# Mutating a minibinder against a DUF1330 protein

The target is a bacterial DUF1330 domain-containing protein, and the sequence used may be one domain of it.

Target sequence: MVGRVGFGANAKQKEATMNSEDKFYMLNALWFKPDGGREKYQEYLRAAGPIVLRFGGRPLPSFKPFKAVIGKFDADLIFFVEWPSWTVFKQFMADPDYQAIVHLREEAITDSLLIRCQRLD

Starting minibinder, 74 residues: GKIIAKNQEAGNRPTVFNEDDEEDVEDFALFVAPESRSALRKAFRKVKSGEKKSVDVKLKGISGRIVTYTLYRE

Co-folded model of the target and the binder:
Amino acid sequence: MVGRVGFGANAKQKEATMNSEDKFYMLNALWFKPDGGREKYQEYLRAAGPIVLRFGGRPLPSFKPFKAVIGKFDADLIFFVEWPSWTVFKQFMADPDYQAIVHLREEAITDSLLIRCQRLD
Amino acid sequence: GKIIAKNQEAGNRPTVFNEDDEEDVEDFALFVAPESRSALRKAFRKVKSGEKKSVDVKLKGISGRIVTYTLYRE
């Protein structure tokens, strides 16, 4: 069998090219609006939670960052949501019930990070 | 190189795209309403190609809120 031209050039790619069918973890880091943002985010969670669960998303424990011991990080809340796959997450994002309430999230926060993570162990 | 997408409203952390990885733009597009995705892609291409140093684009998010983003090369 003759190999393709350039095939060996990919031998050094990093450990994982994220497959859309692999389980992944979405890191959420949130900065709340100063006047009522935390409360609005709780309203969002109450509305979004059942939808997240219906698609198989699993929210993991949330944490309040107290103090950056080294470096700079001042988010108000961090947590992961475990998702069965990127394909499922995209279906969740497109769901009409979710889209009807996603504005609550934007109303609650001044900023956020959404970071697609793969578990290493 | 890096292309930055900065929300013009205060308090946002900019999104960073690797200019050689079009998947970064497509992942961001999940949070953009379908009718605004073409505008997002056009703005990205203009900055990537060097046609413009900076592009302001109005994007409708999936929530329906319209926000102006500035895209530029870092």

The site on the target spans helices (W86, F89, K90, M93, V102, H103, E106), strands (W31, D111, L113, L114, R116) and the loop residue D74. The starting binder meets it with R13 in one loop, D27, L30 and F31 in helix 1, and I62 and S63 in another loop.

All structures and effects here come from a prediction model, and real binding may differ. Each variant is compared with the parent, the best design up to that point.

## 1. R13→K

As a result of R13→K, predicted affinity is neither gained nor lost. Like arginine, lysine in this binder loop rests against target W31, D111 and L113, with a salt bridge and a backbone hydrogen bond to D111. The pose shifts and the salt bridge to target D74 disappears, suggesting that this pairing is dispensable here. The parent stays.

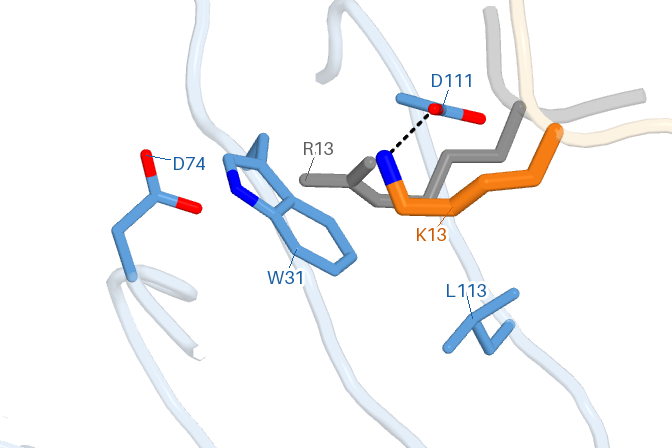
R13→K beside target W31, D74, D111 and L113, with the old side chain gray, the new one orange and target residues blue. These views use one predicted model apiece and draw its polar contacts as dashes; the description keeps to bonds found in a majority of the models.

## 2. G1→E and I62→V

From what the model says, G1→E with I62→V likely diminishes binding. Binder position 1 makes no lasting target contact as either residue. At loop position 62, valine still meets target V102 but is a carbon shorter than isoleucine. Looser hydrophobic packing could explain the loss, though the mutations are not tested apart. Neither is kept.

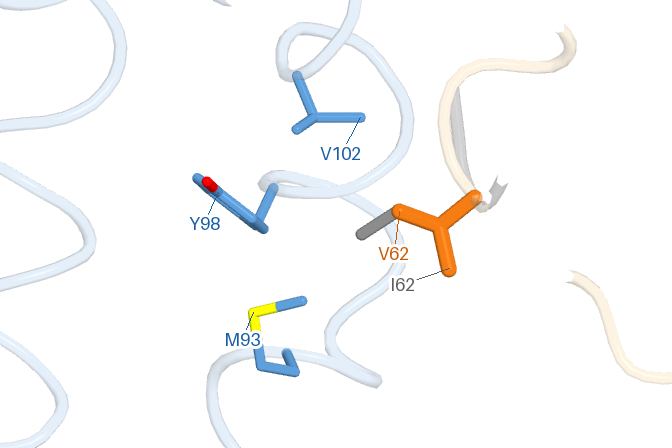
I62→V near target M93, Y98 and V102.

## 3. F31→P

The F31→P variant is predicted to bind far less strongly. In the parent, binder F31 extends from helix 1 onto a hydrophobic patch of target F89, M93 and L114. With proline, the model cannot place the binder reliably. Proline removes the aromatic ring and lacks the backbone NH used in helical hydrogen bonding, so both packing and helix may suffer. F31 stays.

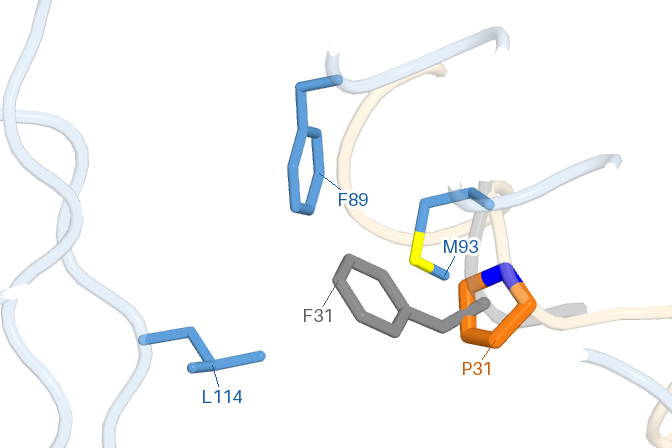
F31→P laid onto the parent's pose, with target F89, M93 and L114.

## 4. V25→I and A39→K

With V25→I and A39→K in the binder, computed affinity holds. The positions lie in helices 1 and 2, and neither engages the target steadily before or after. The added bulk and charge seem tolerated, but the parent is retained.

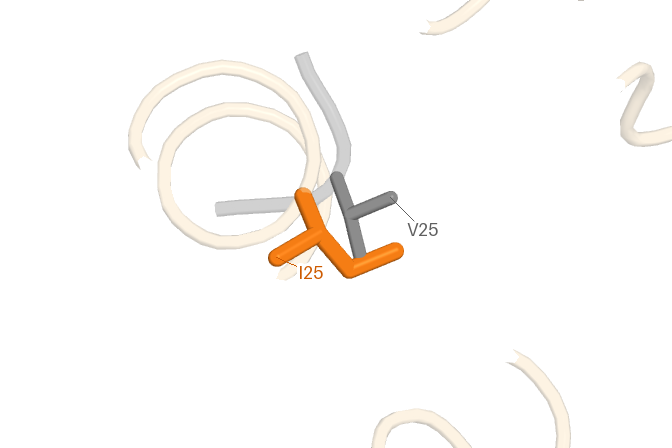
V25→I, with no target residue close enough to be drawn.

## 5. N12→Q and L30→Y

As a result of N12→Q and L30→Y, predicted affinity is lost to a clear degree. In the parent, loop residue N12 only grazes target D111, while L30 in helix 1 lies against target W86 and K90. The variant's pose is uncertain. A larger, more polar tyrosine may fit leucine's place poorly, but glutamine could also contribute. Both are dropped.

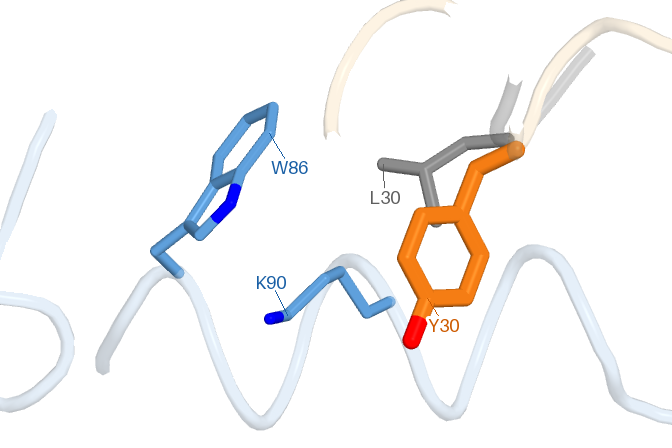
L30→Y beside target W86 and K90.

## 6. S63→L

From what the model says, S63→L likely diminishes binding sharply. Binder S63 nestles against target V102, H103 and E106 and hydrogen-bonds to E106. Leucine has no hydroxyl to offer the carboxylate and needs more room, either of which may explain why no dependable pose emerges. Serine stays.

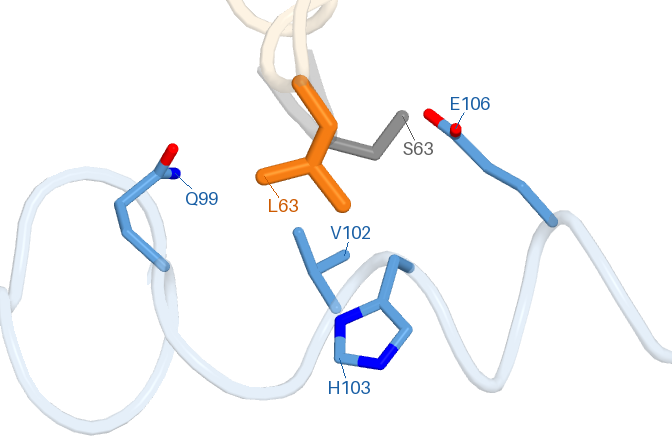
S63→L among target Q99, V102, H103 and E106.

## 7. D27→F

The D27→F variant is expected to bind much less strongly. Binder D27, in helix 1, sits against target W86. An aromatic ring might seem a natural partner for tryptophan, yet the model finds no convincing placement for this variant. The position may need a small or acidic side chain, though the contacts do not settle why. D27 stays.

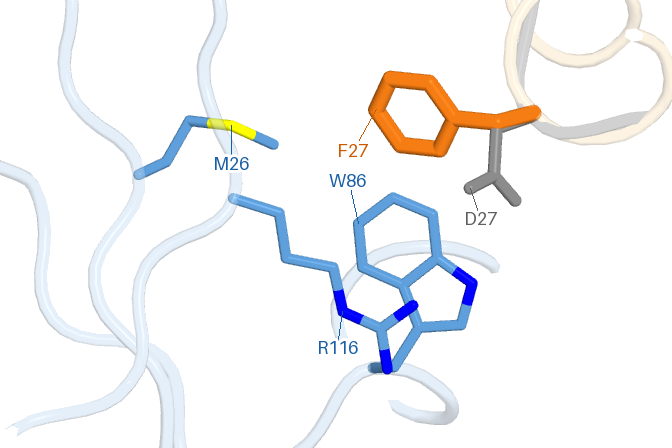
D27→F laid onto the parent's pose, with target M26, W86 and R116.

## 8. R13→W

When R13→W goes into the binder, modelled affinity holds. Tryptophan gives up arginine's salt bridges to target D74 and D111 and its backbone hydrogen bond. It keeps contact with target W31 and L113 and adds F73, while binder A10 settles against target D111. New packing apparently offsets the lost polar bonds, so position 13 need not be charged. The parent is unchanged.

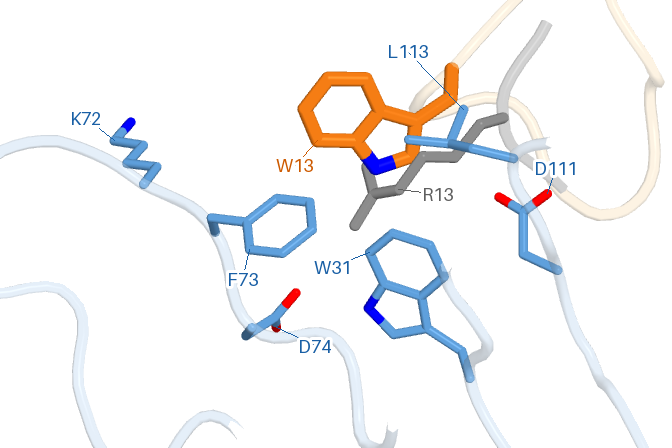
R13→W with target W31, K72, F73, D74, D111 and L113.

## 9. G11→L and L30→Y

As a result of G11→L and L30→Y, much of the predicted affinity is lost. The parent's G11 brushes target T110 and D111, and the variant has no trustworthy pose. Leucine may crowd or stiffen the binder loop, while tyrosine may fit badly against target W86 and K90. The drop exceeds that in variant 5, which shares L30→Y, so the accompanying mutation seems to matter. Neither is kept.

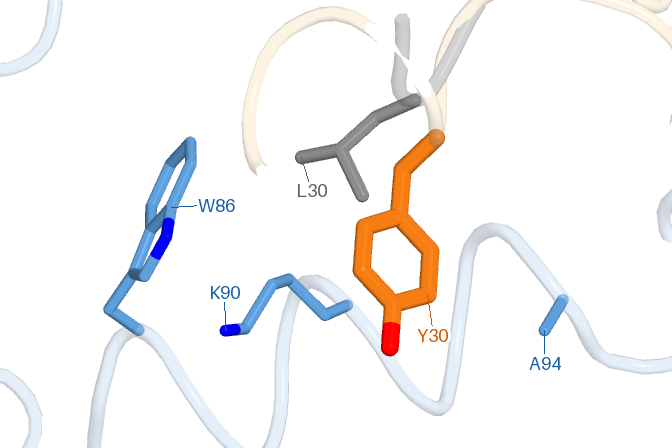
L30→Y near target W86, K90 and A94.

## 10. E9→Q and A10→S

From what the model says, E9→Q with A10→S likely has no effect on binding. Binder position 9 has no stable target contact with or without its charge, and position 10 only skims target T110 as either residue. These mild changes at the rim leave the parent in place.

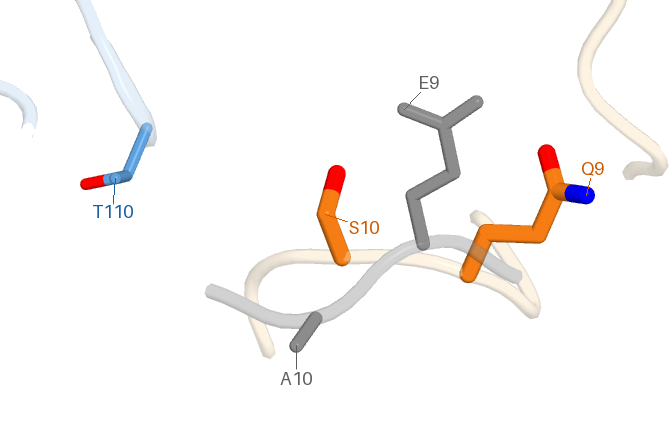
A10→S and E9→Q near target T110.

## 11. F31→M

The F31→M variant is predicted to bind less strongly. Methionine is hydrophobic and suits a helix, yet the binder's placement becomes doubtful. The loss is smaller than with proline. Together, these variants suggest that target F89, M93 and L114 prefer a broad, rigid ring to a flexible chain. F31 stays.

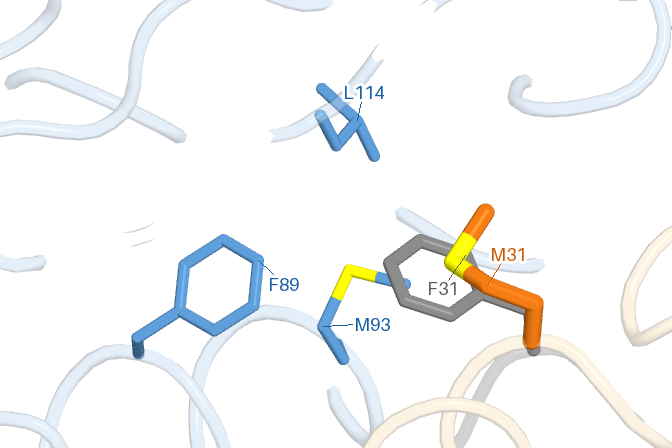
F31→M beside target F89, M93 and L114.

## 12. N12→K and R13→F

With N12→K and R13→F in the binder, predicted affinity rises. Where N12 only grazed target D111, K12 lies against target W31, forms a salt bridge with D74 and makes a backbone hydrogen bond to D111. F13 loses arginine's polar bonds but still covers target W31 and L113. The neighbors appear to divide arginine's job, one supplying charge and the other a hydrophobic face, though neither is tested alone. The gain comes despite binder R65 now sitting near the like-charged target K33. This variant becomes the parent.

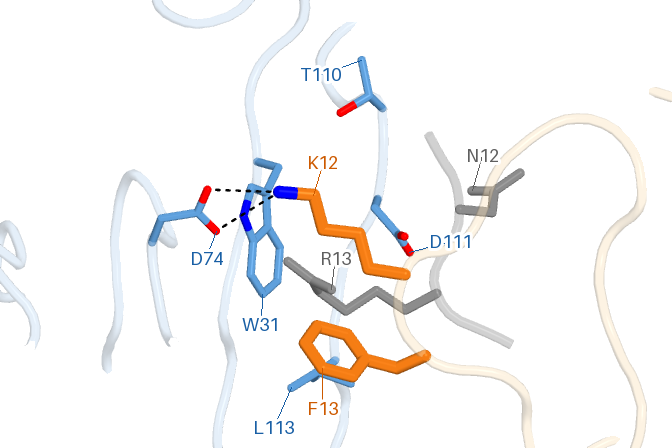
R13→F and N12→K with target W31, D74, T110, D111 and L113.

## 13. F13→M and L30→F

As a result of F13→M and L30→F, predicted affinity is lost by a wide margin. The model can no longer settle on a pose. Methionine takes the ring away from target W31 and L113, and phenylalanine adds bulk beside target W86 and K90. Every variant with an aromatic at binder position 30 fares worse, but each carries a second mutation, so the cause remains open. Both are dropped.

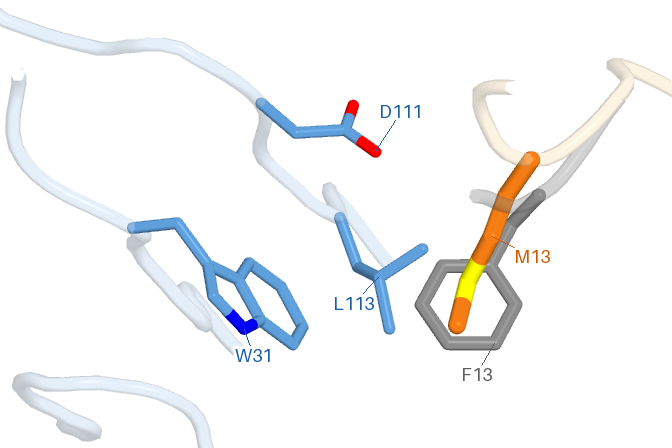
F13→M beside target W31, D111 and L113.

## 14. G61→R

From what the model says, G61→R likely enhances binding. Glycine in binder strand 3 makes no steady target contact, whereas arginine reaches target E106, lying against it and forming a salt bridge. Binder R65 loses the salt bridge it has to E106 in the parent, so the gain may reflect a better-placed partner for that acid. R61 is carried forward.

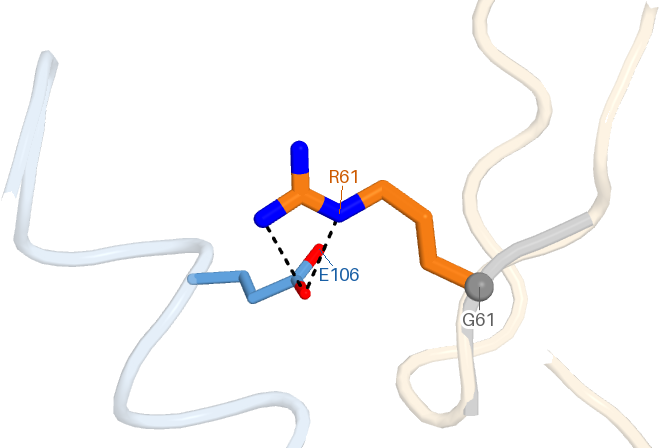
G61→R beside target E106.

## 15. A10→G and R65→K

The variant with A10→G and R65→K is expected to bind more strongly. In binder strand 4, R65 has only marginal contact with target E106, while K65 rests against it and forms a salt bridge, joining R61. Glycine at loop position 10 gives up alanine's slight contact with target D111. The new charge pair is the more evident explanation, but added loop flexibility may also help. Both enter the parent.

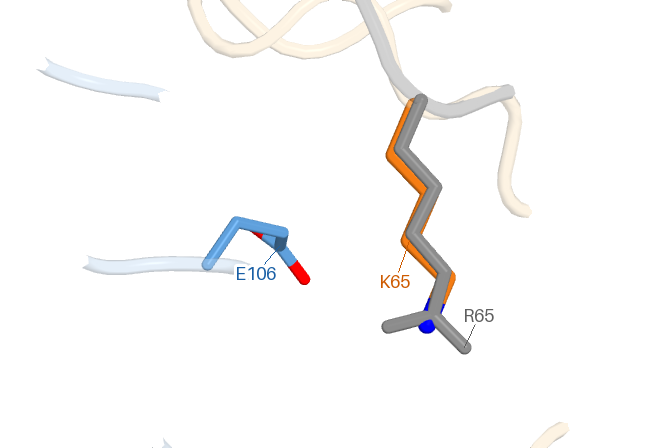
R65→K beside target E106.

## 16. K12→L

When K12→L goes into the binder, computed affinity falls. Leucine keeps the contact with target W31 and the backbone hydrogen bond to D111, but cannot form the salt bridge to D74. This suggests that the charge at position 12 matters, at least with an uncharged F13 next door. K12 stays.

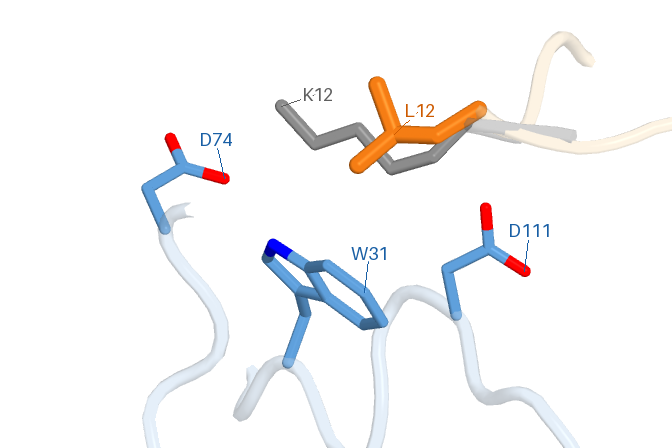
K12→L with target W31, D74 and D111.

## The best design

Variant 15 is the best overall, carrying A10→G, N12→K, R13→F, G61→R and R65→K. It is predicted to bind far better than the starting design, and its interface is modelled with confidence.

Final sequence: GKIIAKNQEGGKFPTVFNEDDEEDVEDFALFVAPESRSALRKAFRKVKSGEKKSVDVKLKRISGKIVTYTLYRE

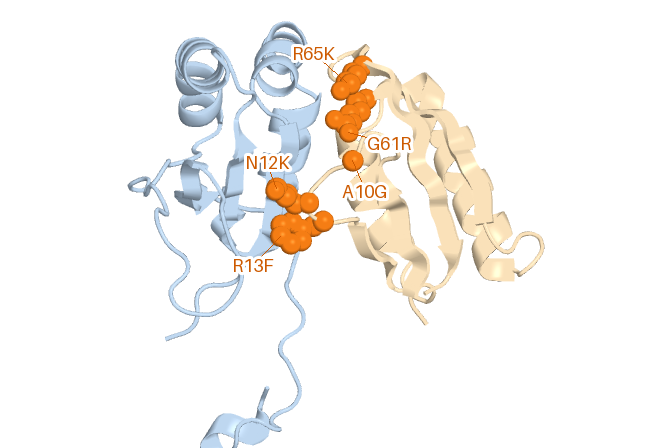
The final complex, with the target pale blue, the binder pale orange and side chains that differ from the start as orange spheres.

## What this target wants

Around target W31, L113 and D74, the predictions favor a positive side chain beside an aromatic one: binder K12 pairs with D74 and bonds through its backbone to D111, while F13 covers W31 and L113.

Along binder helix 1, they favor F31 on target F89, M93 and L114, and the small, acidic D27 against W86. Leucine at binder position 30, facing target W86 and K90, looks the safer choice, although it is never changed alone.

At target E106, they favor long positive side chains, binder R61 and K65, together with the small hydrogen-bond donor S63. Binder I62 supplies hydrophobic contact with target V102.

The predictions argue against proline or methionine at binder position 31, bulky hydrophobic residues at 27 or 63, and removing the charge at 12. On the weaker evidence of paired mutations, they also discourage aromatics at 30, leucine at 11, methionine at 13 and valine at 62.